Client: Bleomycin resistance protein presents a site of strands and loops where greasy side chains lie among charged ones. How does a nanobody cover the first without leaving the second unpaired?

The target: MPKPQLFPSVIYRDFDTGAAFLAELGFVEVLVVRDESDPTRVEHSQFRWRDNGGLMAGSVRPDSEHAKESRVGTGGVYLVVDTDAEVDRVHARALAAGGTSIREPEDMDYGGRGSTVRDPEGNEWSIGSYPGE

The starting nanobody, numbered sequentially along its chain: QVQLVESGGGLVQAGGSLRLSCAASGLTSSDYVAGWFRQAPGKEREFVAAILRRDRKGYADSVKGRFTISRDNSKNTQYLQMNSLKPEDTAVYYCAADEAIEFTHVLYLAYWGQGTQVTVSS

A model of the two together, with the target as the first chain:
């Protein structure tokens, strides 16, 4: 299996809520390194997406606020799912988890089906069945 | 050339303990990412534990509280201490490592050992 060379990075103000949303999209938590003095804060985490790839996530850091605060809510990626029906299911799960619809599921001119949701902290997630050739 | 060699596998009764070792040669940095994975018959290989740069550690939920990963840089060796073993822990255990510095995802480490069998009998 080819080794991925690109992992998106996402910063959350409320990590546990953000991680719950990621799980509803279909990410699987691999590891979480929490701050020892404040366990609600996450220094680093890694998630898997299906069979290849994933993302990294962490909590906003107050001691490095210049760049980190400005990165809250600016994330976004395109997530490939197996089927048109899964696009609709993921979209519905995302809304139930506190997301908002940016683009309702629809058939795409280039093939497959696509939708876009925004998570509770403003990151946008596109879900599509077109495999991204 | 990086080579990783596991040792310490074997047969152990449920509730017992075992310590796996992974000796590394050919690494150019003492602050490398180290990991352990396992594969049971008929199943896909799964993540067990990792020690990231700056000694940050992470564990799969199924082993938290029972397994401990560590590293002795003076011996270029990483360890997996496995306590309170269950039959479900029976698998071939693989050590892995990578020298990528910034954004190494533990599921995609560059170097892998040949594996060591761990069998937990009830």
């Amino acid at each position: 299996m080819p080794k991925p060379q690109l992992f998106p990075s996402v910063i959350y103000r409320d990590f546990d809520t953000g991680a719950a949303f990621l799980a509803e999209l279909g990410f699987v938590e691999v590891l979480v390194v929490r701050d020892e003095s404040d366990p609600t804060r996450v220094e680093h985490s890694q998630f898997r997406w299906r069979d290849n790839g994933g993302l990294m996530a962490g909590s906003v850091r107050p001691d490095s606020e210049h760049a980190k605060e400005s990165r809250v809510g600016t994330g976004g990626v395109y997530l490939v799912v197996d089927t048109d029906a899964e696009v609709d299911r993921v979209h519905a799960r995302a809304l139930a988890a506190g997301g908002t619809s940016i683009r309702e599921p629809e058939d795409m001119d280039y093939g497959g089906r696509g939708s876009t949701v925004r998570d509770p902290e403003g990151n946008e997630w596109s879900i599509g069945s077109y495999p991204g050739e | 050339q990086v080579q990783l060699v596991e040792s310490g596998g074997g047969l152990v009764q449920a509730g017992g303990s075992l310590r796996l070792s992974c000796a590394a040669s050919g690494l150019t940095s003492s602050d490398y990412v180290a990991g352990w994975f396992r594969q049971a018959p008929g199943k896909e290989r799964e993540f067990v534990a990792a020690i990231l740069r700056r000694d940050r550690k992470g564990y799969a939920d199924s082993v938290k509280g029972r397994f401990t990963i560590s590293r002795d840089n003076s011996k270029n060796t990483q360890y997996l201490q496995m306590n309170s073993l269950k039959p479900e822990d029976t698998a071939v255990y693989y050590c892995a490592a990578d020298e990528a510095i910034e954004f190494t995802h533990v599921l995609y480490l560059a170097y892998w050992g040949q594996g060591t069998q761990v069998t937990v009998s009830s």

Consultant: It begins with CDR3 hydrogen-bonded to the target's backbone, and framework Phe47 against target Val30 and Leu31. Every structure and change in binding here is computed, not measured.

Client: Is the interaction likely to be reinforced by serine in place of Gly58 and arginine in place of Tyr59? In CDR2, Gly58 grazes target Leu31, while Tyr59 makes no lasting contact.

Consultant: No, likely undermined. The mutant has no reliable placement on the target. Serine may crowd the space glycine leaves, but the arginine could equally be responsible.

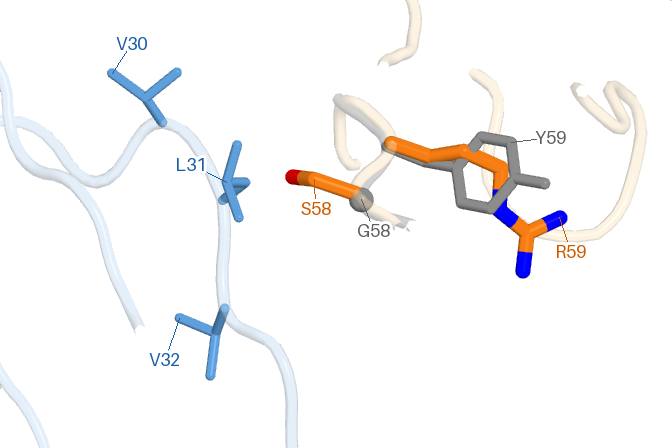
Ser58 and Arg59 overlaid on the earlier pose near Val30, Leu31 and Val32, with old side chains gray, new ones orange and target residues blue. In every panel, a dashed line is a polar contact in that particular model; only those that persist from model to model count as bonds in the text.

Client: Summarise the consequence of aspartate in place of both Leu52 and Leu107. The first, in CDR2, brushes target Leu31 and His44; the second, in CDR3, rests on target Val30 and Arg48.

Consultant: Greatly reduced binding is predicted, with no dependable pose. Despite the nearby arginine, these surfaces may favor hydrocarbon over carboxylates, which are costly to strip of water.

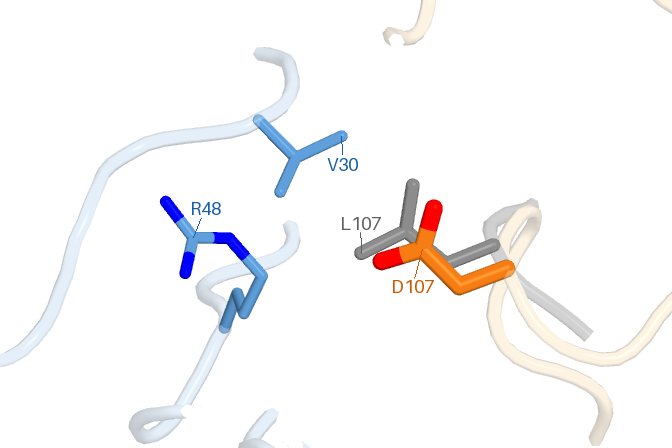
Aspartate in place of Leu107, overlaid on the earlier pose beside target Val30 and Arg48.

Client: Is proline in place of Leu109 worth it? This CDR3 leucine has no regular target contact.

Consultant: Probably not; binding is predicted to fall sharply, and the pose becomes uncertain. Contacts don't explain this, but proline restricts the backbone and could distort the neighboring loop.

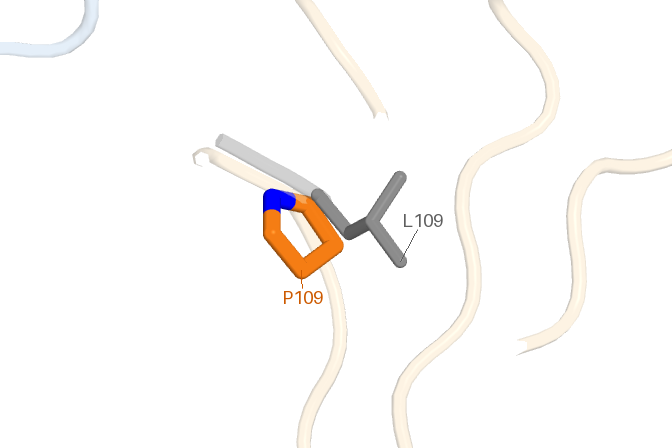
Proline in place of Leu109, overlaid on the earlier pose, with no target residue close enough to draw.

Client: Is the nanobody predicted to bind better or worse with asparagine in place of Tyr108 and tyrosine in place of Leu109? CDR3's Tyr108 lies against target Lys3, Pro4, Phe7, Asn52 and Gly53, hydrogen-bonding to Lys3 and Gly53.

Consultant: Much worse, by prediction, with no settled pose. Asparagine probably cannot cover what the ring did, though the change at 109 may contribute.

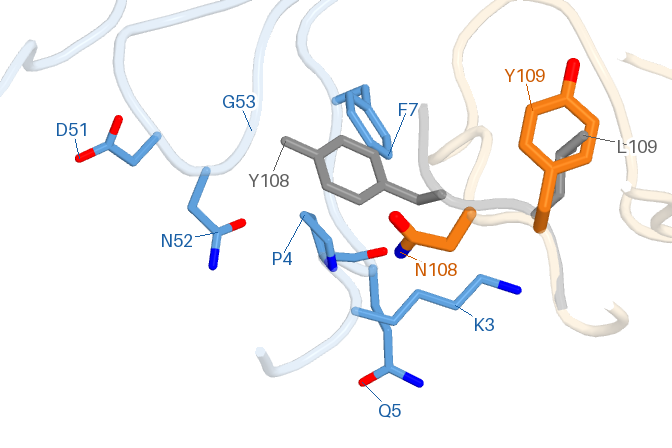
Asn108 and Tyr109 overlaid on the earlier pose near target Lys3, Pro4, Phe7, Asn52 and Gly53.

Client: Are lysine in place of Asp98 and histidine in place of Phe103 likely to reinforce the interaction? In CDR3, Asp98 forms a salt bridge with target Lys3, and Phe103 touches target Met56.

Consultant: No, likely undermined severely, leaving no trustworthy pose. Lysine facing lysine plausibly turns attraction into repulsion; the histidine's share is unknown.

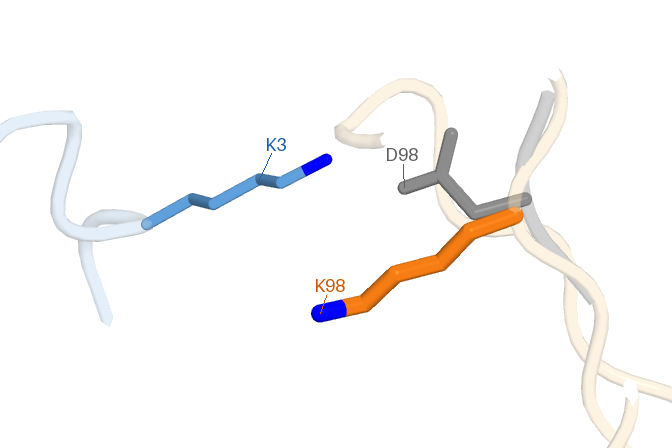
Lysine in place of Asp98, overlaid on the earlier pose beside target Lys3.

Client: Summarise the effect of isoleucine in place of Lys57 and tryptophan in place of Tyr108. CDR2's Lys57 skims target Val33, and Tyr108 occupies the patch around target Pro4 and Phe7.

Consultant: Enhanced binding is predicted, making this the best design so far. Trp108 loses the tyrosine's hydrogen bonds but keeps its packing partners and adds target Gly54. Ile57 still only skims Val33. The broader ring is the likelier cause, though the two are not separated.

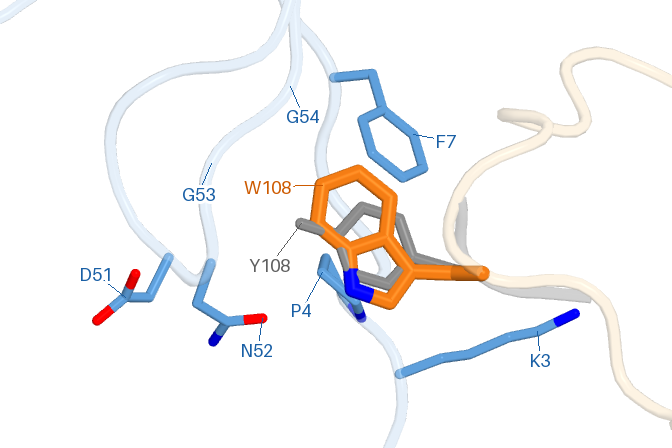
Tryptophan in place of Tyr108, among target Lys3, Pro4, Phe7, Asn52, Gly53 and Gly54.

Client: On that design, are asparagine in place of Arg56 and tyrosine in place of Thr104 worth it? CDR2's Arg56 touches target Val33 and pairs with Glu43, but sits near the target's like-charged Arg61. CDR3's Thr104 makes a backbone hydrogen bond to target Gln46.

Consultant: Probably not; a steep fall is predicted, without a credible pose. Asparagine gives up the salt bridge and may be too short to reach Val33, while tyrosine adds considerable bulk.

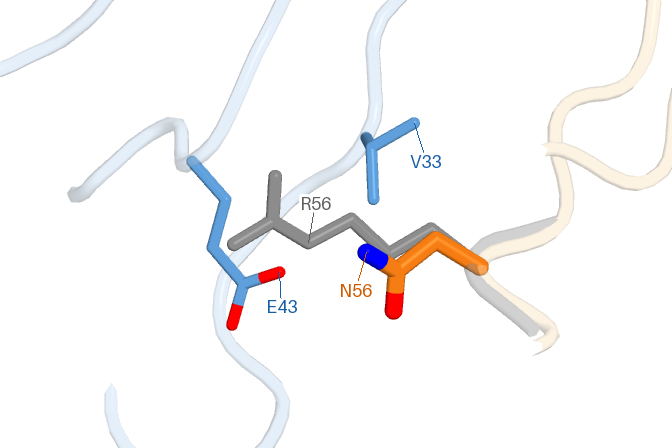
Asparagine in place of Arg56, overlaid on the earlier pose near target Val33 and Glu43.

Client: Better or worse with methionine alone in place of Arg56, the partner of target Val33 and Glu43?

Consultant: Better, by prediction, and it becomes the best design so far. The binder's Met56 lies against target Val33, Glu43 and His44. The salt bridge is evidently dispensable: a long, neutral chain seems to cover this surface while avoiding repulsion from target Arg61.

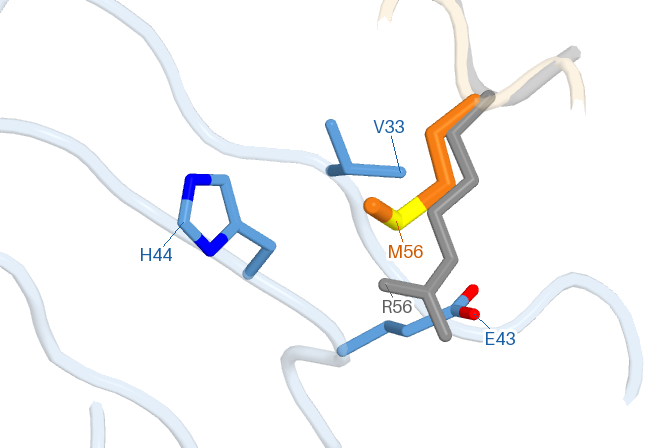
Methionine in place of Arg56, against target Val33, Glu43 and His44.

Client: Is glycine in place of Asp55 likely to reinforce the interaction? That CDR2 residue has no consistent target contact.

Consultant: No, likely left about as is. Glycine makes no steady contact either, so this position probably matters little. Asp55 stays.

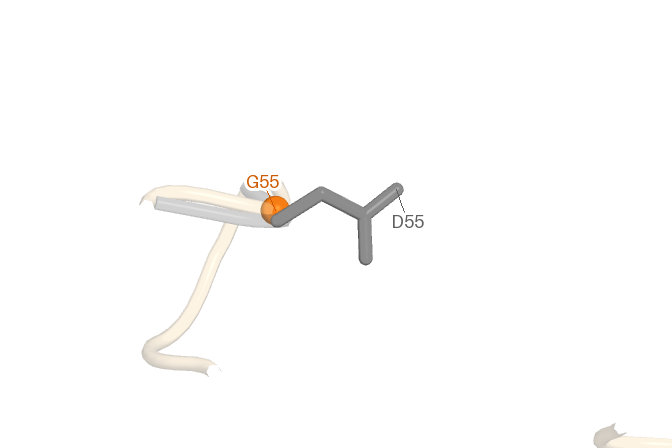
Glycine in place of Asp55, with no target residue near enough to show.

Client: Summarise the consequence of alanine in place of Val106 and methionine in place of Trp108. CDR3's Val106 meets target Leu31 and bonds through its backbone to Gln46; Trp108 spans the patch from target Pro4 to Gly54.

Consultant: Sharply reduced binding is predicted, and no clear pose emerges. Both mutations shrink packing side chains, so lost coverage at either could explain it.

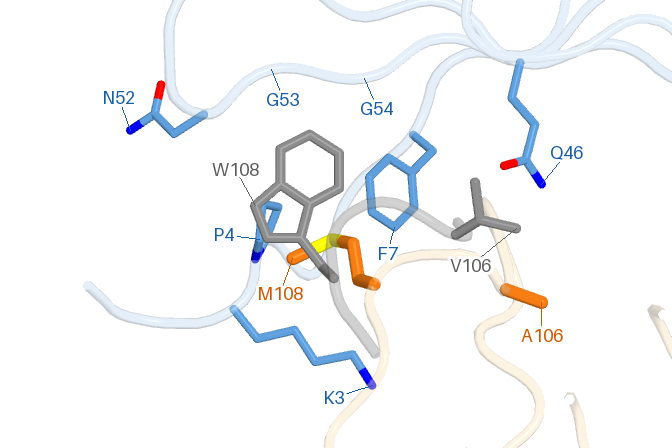
Ala106 and Met108 overlaid on the earlier pose near target Pro4, Phe7, Gln46 and Gly54.

Client: Are leucines in place of Arg54 and Val106 worth it? CDR2's Arg54 has no stable target contact, while Val106 adjoins target Leu31 and Gln46.

Consultant: Probably not; binding is predicted to drop heavily, with the placement unresolved. Valine's branching suits an extended backbone, and leucine may fit poorly here, although losing Arg54 could matter indirectly.

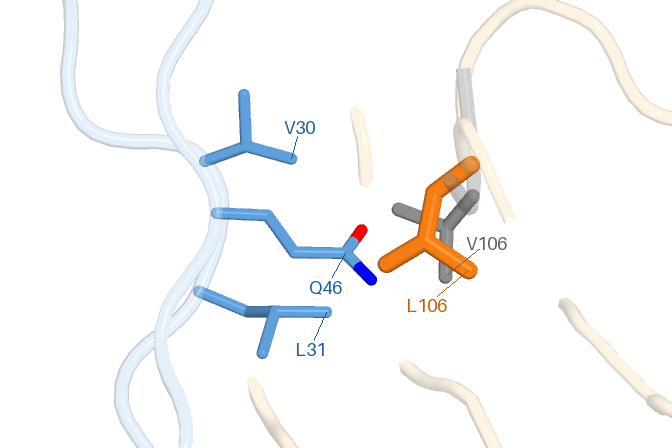
Leucine in place of Val106, overlaid on the earlier pose near target Val30, Leu31 and Gln46.

Client: Better or worse with glutamate in place of Asp98, which pairs with target Lys3, and tyrosine in place of Thr104, which bonds to target Gln46?

Consultant: Worse, the prediction says. Yet the salt bridge and backbone bond survive, and Tyr104 gains contact with target Phe7, so contacts don't explain the decline. Since Tyr104 permits a pose here, Asn56 looks more suspect in the earlier pairing.

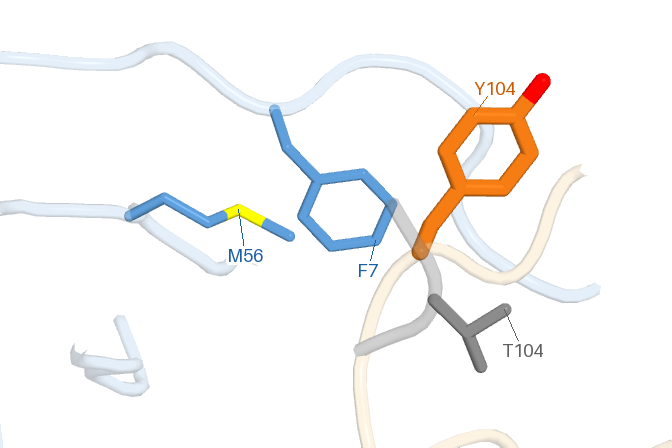
Tyrosine in place of Thr104, near target Phe7 and Met56.

Client: Are glutamate in place of Phe103 and valine in place of Thr104 likely to reinforce the interaction? Phe103 now only grazes target Phe7 and Met56, and Thr104 holds its backbone bond to Gln46.

Consultant: Yes, likely reinforced, giving the best design so far. Glu103 hydrogen-bonds to target His44 and lies against His44 and Met56. Val104, shaped like threonine, retains the backbone bond. A polar partner for His44 may be worth more than a loosely placed ring, but valine could share the credit.

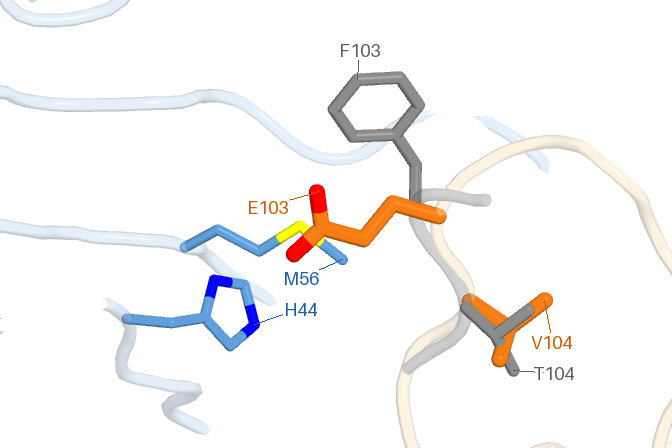
Glu103 and Val104 in place of phenylalanine and threonine, near target His44 and Met56.

Client: Summarise the effect of alanine in place of Val106, beside target Leu31, and isoleucine in place of Leu107, which rests on target Val30 and Arg48.

Consultant: Much reduced binding is predicted, with no convincing pose. Alanine again may leave a gap, and isoleucine branches nearer the backbone than leucine, so staying hydrophobic may not be enough.

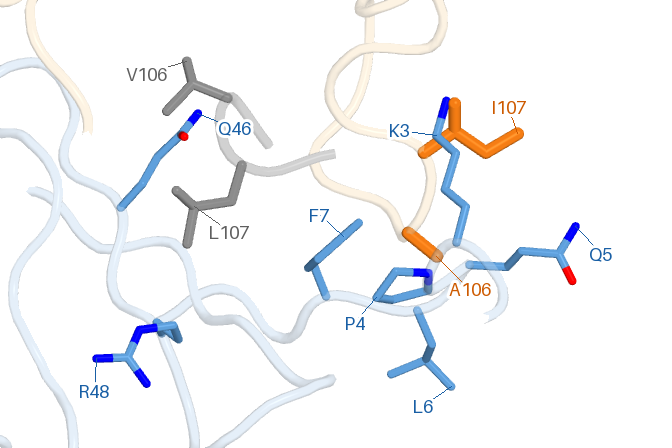
Ala106 and Ile107 overlaid on the earlier pose near target Phe7, Gln46 and Arg48.

Client: Are prolines in place of Leu52 and Asp98 worth it? Leu52 brushes target Leu31 and His44, and Asp98 no longer has a steady target contact.

Consultant: Probably not; a large loss is predicted, and the pose is indeterminate. So little contact is at stake that disturbed backbone shape seems the likelier cause.

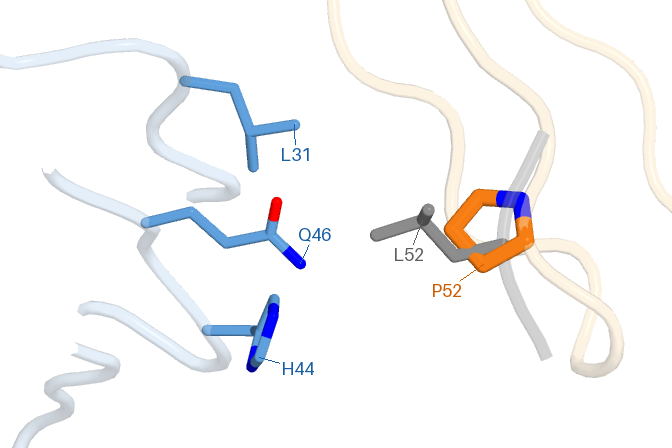
Proline in place of Leu52, overlaid on the earlier pose near target Leu31, His44 and Gln46.

Client: Better or worse with glutamine in place of the binder's Met56 and leucine in place of Trp108? The methionine covers target Val33, Glu43 and His44; the tryptophan, the patch around target Pro4 and Phe7.

Consultant: Far worse, by prediction, with no firm placement. Glutamine is more polar than methionine, and leucine lacks a broad, flat face; either could be responsible.

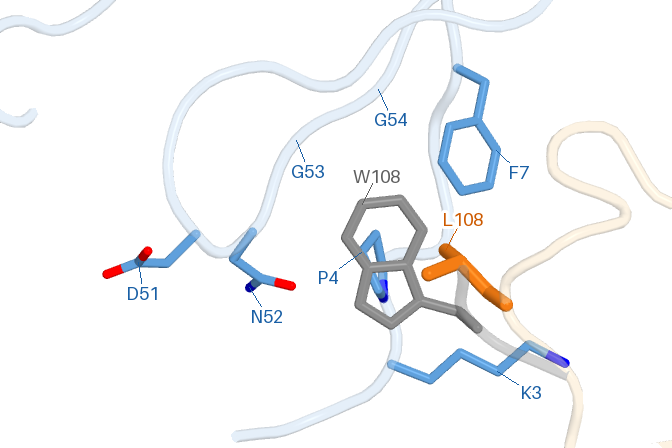
Leucine in place of Trp108, overlaid on the earlier pose among target Lys3, Pro4, Phe7 and Gly54.

Client: Which design comes out on top?

Consultant: The one carrying Met56, Ile57, Glu103, Val104 and Trp108. It is predicted to bind far better than the start, with a confidently modelled interface.

Its sequence: QVQLVESGGGLVQAGGSLRLSCAASGLTSSDYVAGWFRQAPGKEREFVAAILRRDMIGYADSVKGRFTISRDNSKNTQYLQMNSLKPEDTAVYYCAADEAIEEVHVLWLAYWGQGTQVTVSS

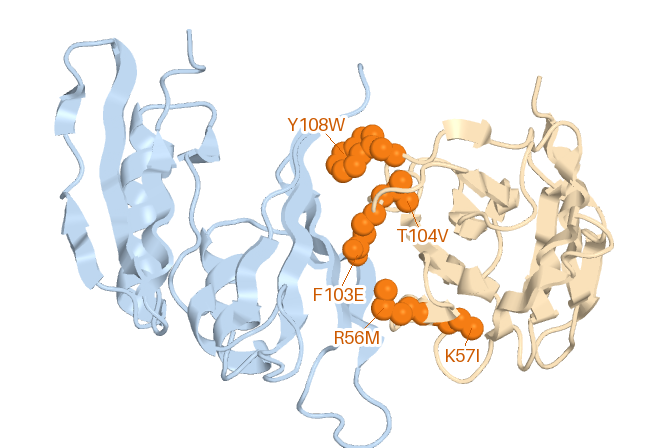
The final complex, target pale blue and binder pale orange, with side chains that differ from the start as orange spheres.

Client: What does this target want from a binder?

Consultant: The predictions favor a CDR3 that bonds to target Gln46 through the backbone at 104 and 106, with compact, branched side chains at both. The binder's His105, never varied, touches target Phe7 and Gln46 and bonds to the backbone of target Phe47. Binder Leu107 and Phe47 cover the surface around target Val30.

They also favor a broad aromatic at 108, a long, neutral, hydrophobic chain at 56, and glutamate at 103 facing target His44. Only the methionine's gain comes from a single mutation.

They disfavor prolines at the loop positions tried, aspartates replacing the contacting leucines, a positive charge facing target Lys3, resizing Val106, and smaller, nonaromatic residues at 108, though most of these warnings rest on paired mutations.